The target was a DUF6134 family protein from Pedobacter, possibly a single domain of it, and the binder was a 73-residue minibinder.

Target: MNNIKMKTTQFFVFFCICWVSVKTAYAQEFKYEILKGGKSIGNMQISQKRVGKNLELAMKFNAEIDLLFKNMLIEGYENASFYGGKLQRSSILRKVNGRIKADIQTQWTGKDYINTRSGKSNILPLKPIEMHLLSLYFHEPKDGSLVYSDGFAQLLKIQKDGQTYELKLPNGKENIYTYKNGICTKIMIKSAYYAVRLRKIP

Starting design: MEDEEAKKLLKLFTSYITNDLIGFVNGGDPTYTSPEDQRKASILMKVIDRFKAKGRPYTWRALYEEFEAEVAK

Structure prediction before any mutation:
Amino acid sequence: MNNIKMKTTQFFVFFCICWVSVKTAYAQEFKYEILKGGKSIGNMQISQKRVGKNLELAMKFNAEIDLLFKNMLIEGYENASFYGGKLQRSSILRKVNGRIKADIQTQWTGKDYINTRSGKSNILPLKPIEMHLLSLYFHEPKDGSLVYSDGFAQLLKIQKDGQTYELKLPNGKENIYTYKNGICTKIMIKSAYYAVRLRKIP
Amino acid sequence: MEDEEAKKLLKLFTSYITNDLIGFVNGGDPTYTSPEDQRKASILMKVIDRFKAKGRPYTWRALYEEFEAEVAK
Repeated sequence: MNNIKMKTTQFFVFFCICWVSVKTAYAQEFKYEILKGGKSIGNMQISQKRVGKNLELAMKFNAEIDLLFKNMLIEGYENASFYGGKLQRSSILRKVNGRIKADIQTQWTGKDYINTRSGKSNILPLKPIEMHLLSLYFHEPKDGSLVYSDGFAQLLKIQKDGQTYELKLPNGKENIYTYKNGICTKIMIKSAYYAVRLRKIP
Repeated sequence: MEDEEAKKLLKLFTSYITNDLIGFVNGGDPTYTSPEDQRKASILMKVIDRFKAKGRPYTWRALYEEFEAEVAK
């Protein structure tokens, strides 16, 4: 009698311990081809990882442009960290032929944000940010959503236009996002003079 | 203009291309590429592509002069 009860109690305790030890985790990764003038110049990989209330977004790209007198190798690294759906920090790093050309960070202070570019900091009096530019690869936005850009250090408004979403940039460029079943399948980044496309690789 | 001098000036202008490319992915422009720099980057890339596509012998002076002529339009 006692052995049966002890076995049942040990099984329940062991089962509860196993349940408590299991953390909720989620990971997703997408790959894109980078096209300029119809020519593939590189690729981009972007991921999201959720553990509990922590969401980490990370992006890496490589692009290559062959100029007649030299080859330009361009690397980009970006990340955004959310806690409870609120942006805690994000960053941009850009390299050309191994040399850093941009290094930008945004950080929540507990009260506002600080954006740091090349050692110079600006206070951004913004409420906790809920969407970052990287979020758009994983989540189809609502029309009129505000999306944070580290490079412009501001919220940008995305607008639905038919079956696409347009983000007008302060420098005169536009990003046009296309979704299929909630997944971003294509981004067109254009100006008056040319376009660059990111096309999802299956 | 001497060919070596033209080559040095073209190297200076490749910054228009690299600045534009640095900013194109993910919609952020960490270097803030102005509309004029975007125009110059487009022109330089087109001129380079024309010289590459023809496969003709070229000088740096010829490339720079064609670029500068297109910029002036």

All structures and binding outcomes here were computed, not measured.

The binder lay across the target's strands and loops. In helix 1, D20 formed a salt bridge with target K173, while L21 and I22 rested on target I74. In the following loop, F24 and V25 met hydrophobic strand residues, and N26 hydrogen-bonded to target E78 and Y137. Helices 2 and 3 helped cover the target's L67, L68 and F69 loop. This design was the first lead.

## Design 1

D20K, N26K and I48E together were predicted to be strongly deleterious. No reliable pose emerged, so only the old contacts offered clues. D20K put a positive charge where the binder had paired with target K173, N26K replaced a compact hydrogen-bonding group, and I48E charged a position that had covered target L67 and L68. Any of these could have contributed.

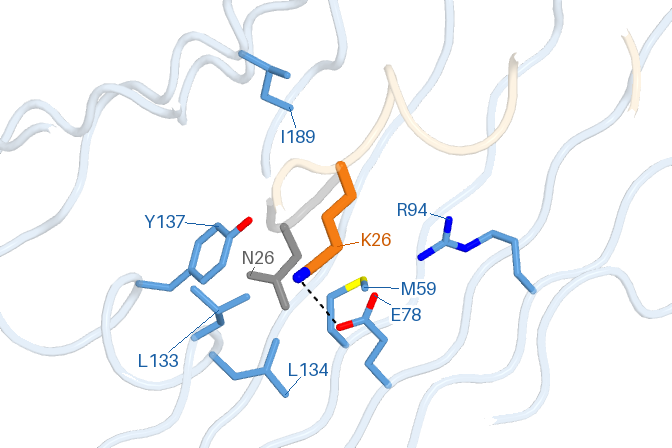
Binder N26K with target E78, R94 and Y137, showing the old side chain in gray, the new in orange and target residues in blue. Here and below, any dashes link polar atoms that lie close in one sampled model; the discussion ignores those that don't recur across predictions.

## Design 2

With I22L, Q38D and R39E, computed binding went down. The binder could not be placed with confidence. Q38 and R39 in helix 2 had both leaned on target Y193, and two acids may have suited that aromatic surface poorly, though neither was tested alone.

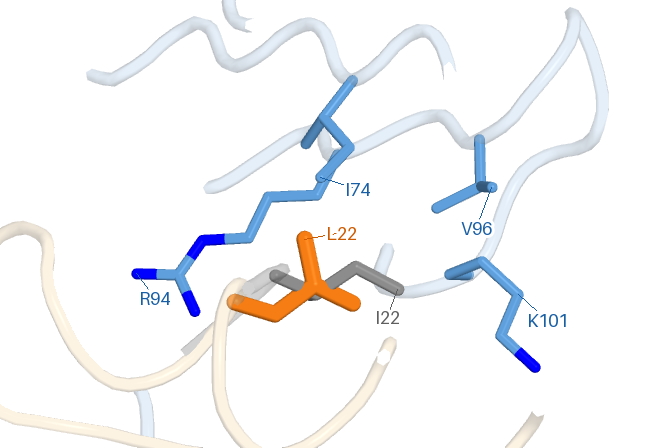
Binder I22L with target I74, R94, V96 and K101.

## Design 3

L10I, L21F and Q38T were predicted to be neutral as a set. In a shifted pose, I10 reached target F69, and the larger F21 added target I41, A63 and V196. T38 kept target Y193 but lost the glutamine's hydrogen bond to target N171, and binder N26 lost its bond to target Y137. Added packing may have offset the polar losses.

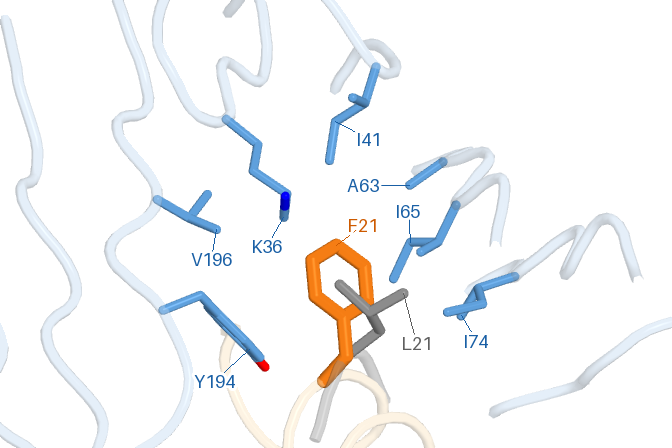
Binder L21F with target I41, A63, I65, I74 and V196.

## Design 4

F24W, G27Q and P35M left computed binding about the same. W24 kept target V196 but left I189, while Q27 gained a hydrogen bond to target E78. M35, like the proline, only grazed the target. Binder D29 lost its contacts with target F152 and N171, perhaps cancelling any gain.

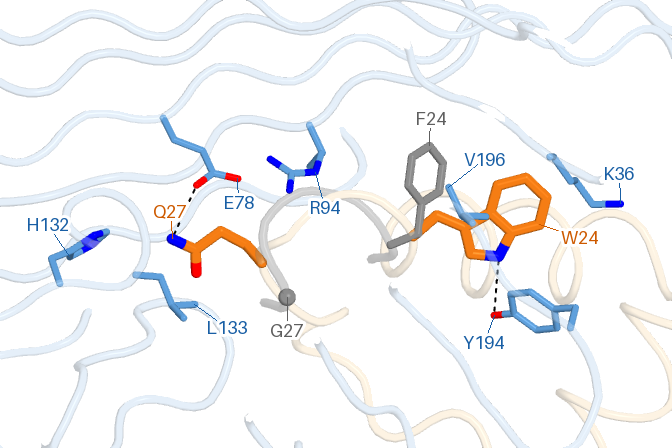
Binder F24W and G27Q with target E78, L133 and V196.

## Design 5

The design carrying L21E, P30L and L63I was inferior by the score. E21 formed a salt bridge with target K36 but gave up I74, and a charge was probably costly beside target I65. L30 lost the proline's backbone hydrogen bond to target R117, while I63 in helix 3 gained a contact with target L68. The individual effects could not be separated.

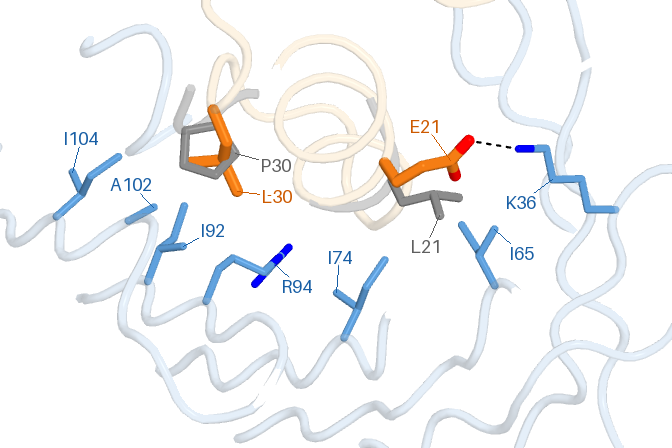
Binder P30L and L21E with target K36, I65, I92 and R94.

## Design 6

I22D, G27S and R39G were predicted to impair binding. The pose was too uncertain to read. Aspartate may have been a poor substitute for I22 against target I74, and glycine removed R39's contact with target Y193 while possibly loosening helix 2. G27 had made only glancing contacts.

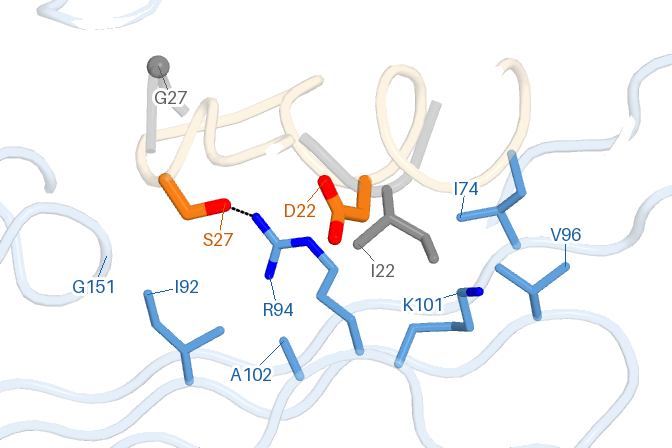
Binder I22D and G27S with target I74, R94, V96 and G151.

## Design 7

Combining F24Y, Q38L and K52N gave what was expected to be a much weaker binder. Again there was no dependable pose. Y24 added a hydroxyl to a ring that had lain against hydrophobic target I189 and V196. The other replacements altered residues that had hydrogen-bonded to the target backbone, Q38 at N171 and K52 at D66. The cause remained unresolved.

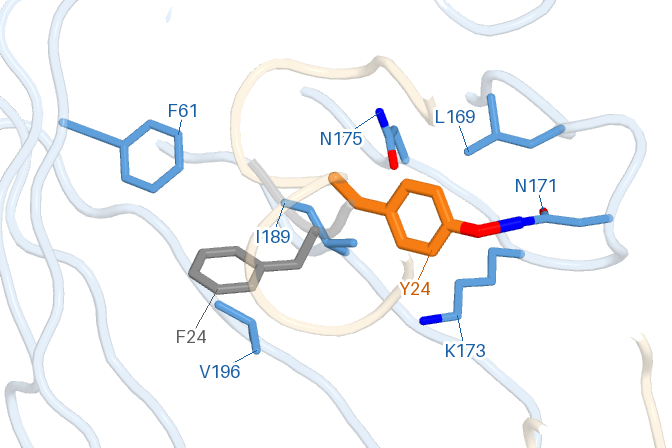
Binder F24Y with target F61, I189 and V196.

## Design 8

I22L alone was predicted to be neutral. Leucine exchanged target I74 for K101 and kept the backbone hydrogen bond to target R94, which needs no particular side chain. This suggested that the decline in design 2 had involved the acids at binder positions 38 and 39. The starting design remained the current lead.

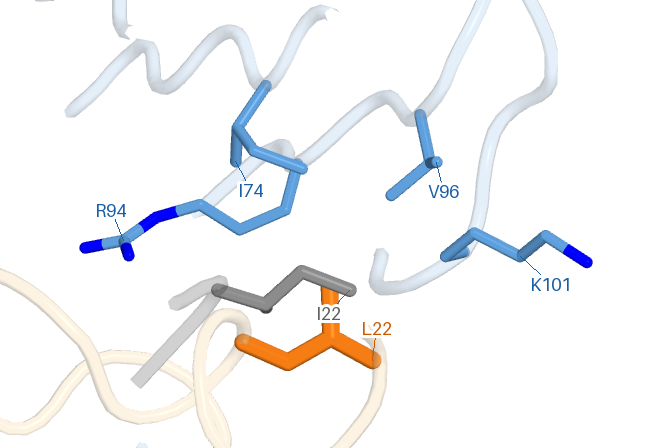
Binder I22L with target I74, R94 and K101.

## Design 9

With F24M, computed binding went up sharply. Methionine kept target V196 and traded I189 for F61. The pose shifted, and binder D20 gained a hydrogen bond to target S191 and packing against Y193, while binder T18 moved from target V96 to F69. A flexible hydrophobic chain may have let the binder settle better than the rigid rings tried here. This became the current lead.

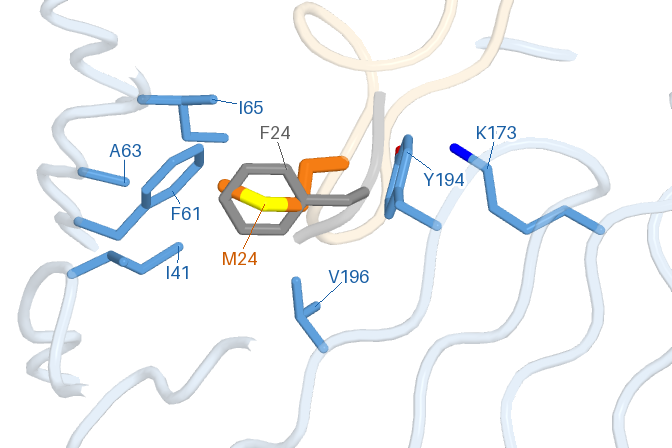
Binder F24M with target F61, Y194 and V196.

## Design 10

L63V was predicted to be strongly deleterious. The leucine in helix 3 had made no lasting target contact, whereas valine touched target L68. However, binder T14 and T18 lost target F69, and binder I17 lost target L67. Both valine and the isoleucine of design 5 branch near the backbone, and may have disturbed the helix packing that positioned the interface.

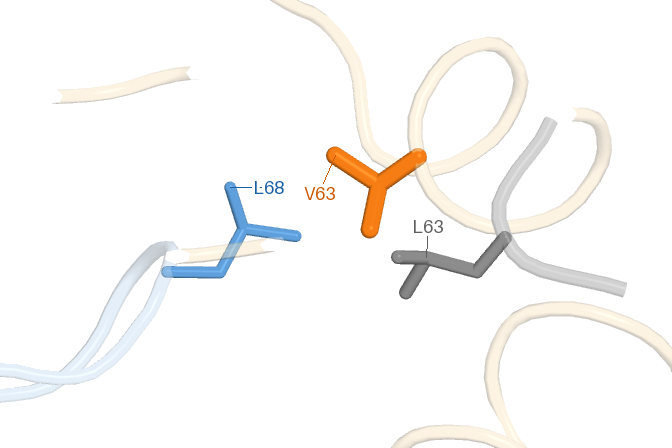
Binder L63V with target L68.

## Design 11

V25I was far inferior to the current lead by the score. Isoleucine kept target F61 but lost L198 and the backbone hydrogen bond to target R94. The pose moved, and binder D20 lost its bond to target S191. The site appeared too tight for even one more methylene group.

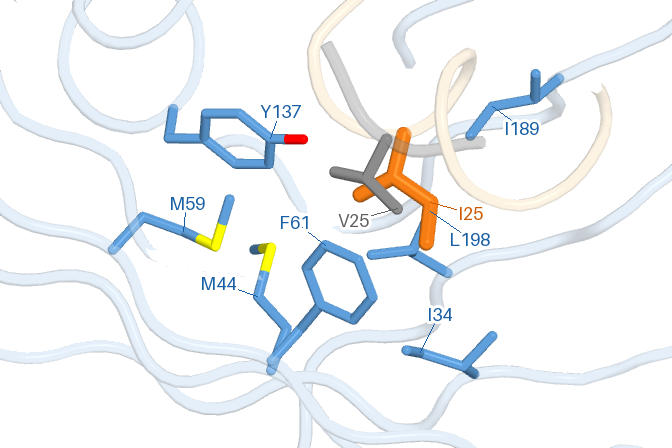
Binder V25I with target F61 and L198.

## Design 12

L21Y, G23Y and Q38L were together predicted to improve binding. Y21 kept the leucine's contacts with target I65, L67, M72 and Y194 and added K36. Y23 gave up glycine's backbone bond to target K173, but lay against target A102 and hydrogen-bonded to R117. L38 added target A192 to Y193.

Tyrosine offers both a broad ring and a polar tip, which plausibly suited these mixed surfaces, although no single replacement could take the credit. All three joined F24M in the current lead.

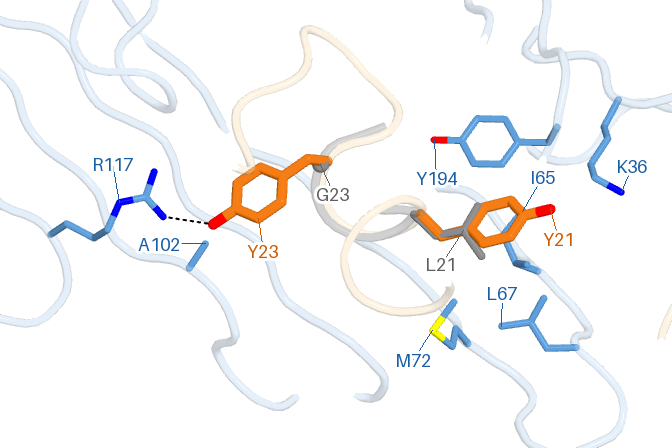
Binder L21Y and G23Y with target K36, I65, M72, A102 and R117.

## Design 13

After I17K, D20E and T33D, computed binding went down steeply. K17 lost the isoleucine's packing on target L67 and hardly reached Y193. E20 kept the salt bridge to target K173 but lost the hydrogen bonds to S191 and Y194, suggesting that length mattered as well as charge. D33 lost the backbone bond to target N171. Any of these losses could have contributed.

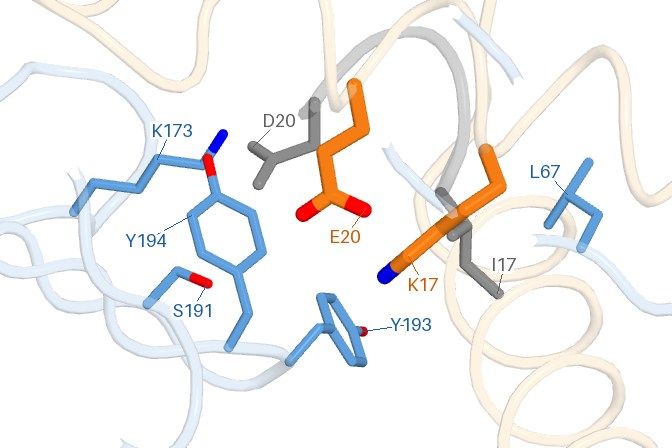
Binder D20E and I17K with target L67, K173, S191 and Y194.

## Design 14

Y23K was expected to make a far weaker binder. Lysine lost both target A102 and the hydrogen bond to R117, and only brushed target R94, N171 and K173. This single replacement supported a role for the tyrosine, though repulsion from the basic target residues may have added to the loss.

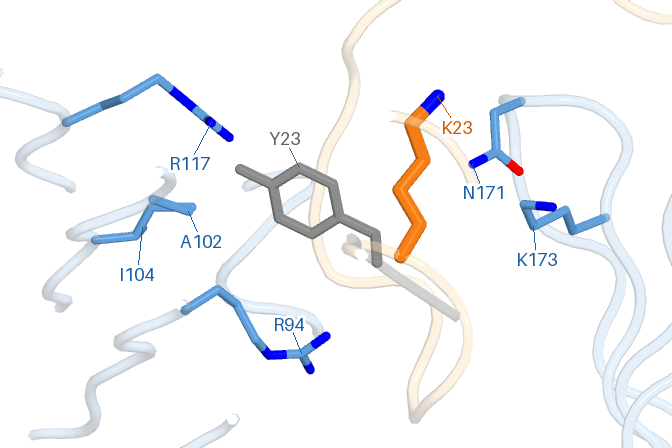
Binder Y23K with target R94, A102, R117 and K173.

## Design 15

I22T made little difference to computed binding. Threonine lost target K101 but kept V96 and R94, including the backbone hydrogen bond. As with leucine earlier, the position appeared tolerant of an uncharged substitute. The current lead kept its isoleucine.

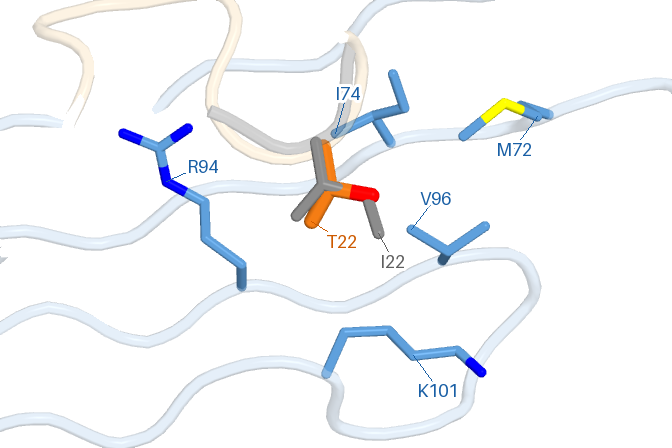
Binder I22T with target R94, V96 and K101.

## Design 16

G27F was predicted to impair binding severely. The ring made only glancing contact with target S149, F152 and L169, and binder I22 lost its packing on target R94. These changes did not clearly explain so large a drop. Glutamine had been tolerated here in design 4, albeit in another background, so glycine did not appear essential.

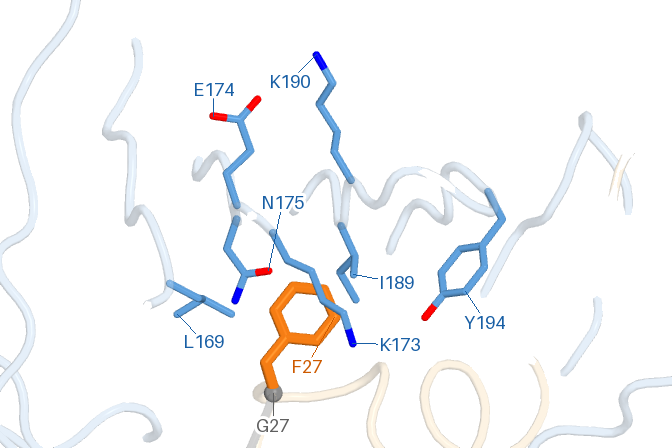
Binder G27F with target L169, N175 and I189.

## The final design

The best design was design 12, carrying L21Y, G23Y, F24M and Q38L. It was far superior to the start by the score, and its predicted interface was confident.

Final sequence: MEDEEAKKLLKLFTSYITNDYIYMVNGGDPTYTSPEDLRKASILMKVIDRFKAKGRPYTWRALYEEFEAEVAK

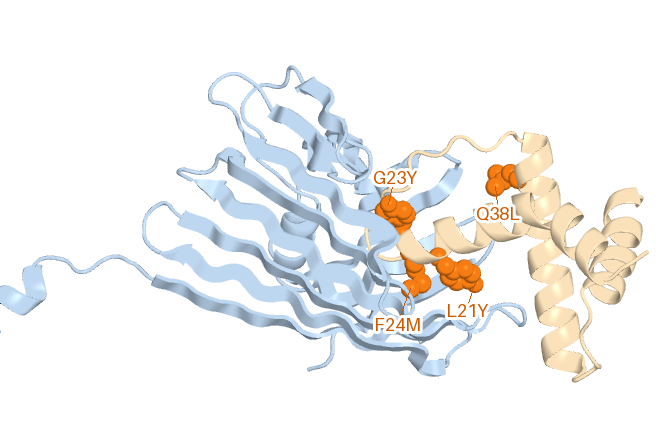
The final complex, with the target in pale blue, the binder in pale orange and side chains that differ from the start as orange spheres.

## What the target wants

The predictions favored an interface centred on binder positions 20 to 26. Position 20 suited a short acid that paired with target K173 and hydrogen-bonded to S191 and Y194. Position 21 suited a large hydrophobic or aromatic residue over target I65, L67 and M72, and position 23 a tyrosine reaching target A102 and R117. The clearest predicted gain came from flexible methionine at 24, beside target V196, and valine was preferred to isoleucine at 25, against target F61. Position 22 accepted leucine or threonine, while N26 supplied hydrogen bonds to target E78 and Y137.

Around this core, binder I17, L38, M45, I48 and W60 provided hydrophobic cover for target Y193 and the L67 to F69 loop.

The predictions argued against lysine at binder position 23, phenylalanine at 27, extra bulk at 25, and valine at 63, even though the leucine there made no steady target contact. Less certainly, since the evidence came from combined replacements, they disfavored lengthening or reversing the acid at 20 and placing charges at 17, 21, 38 or 48.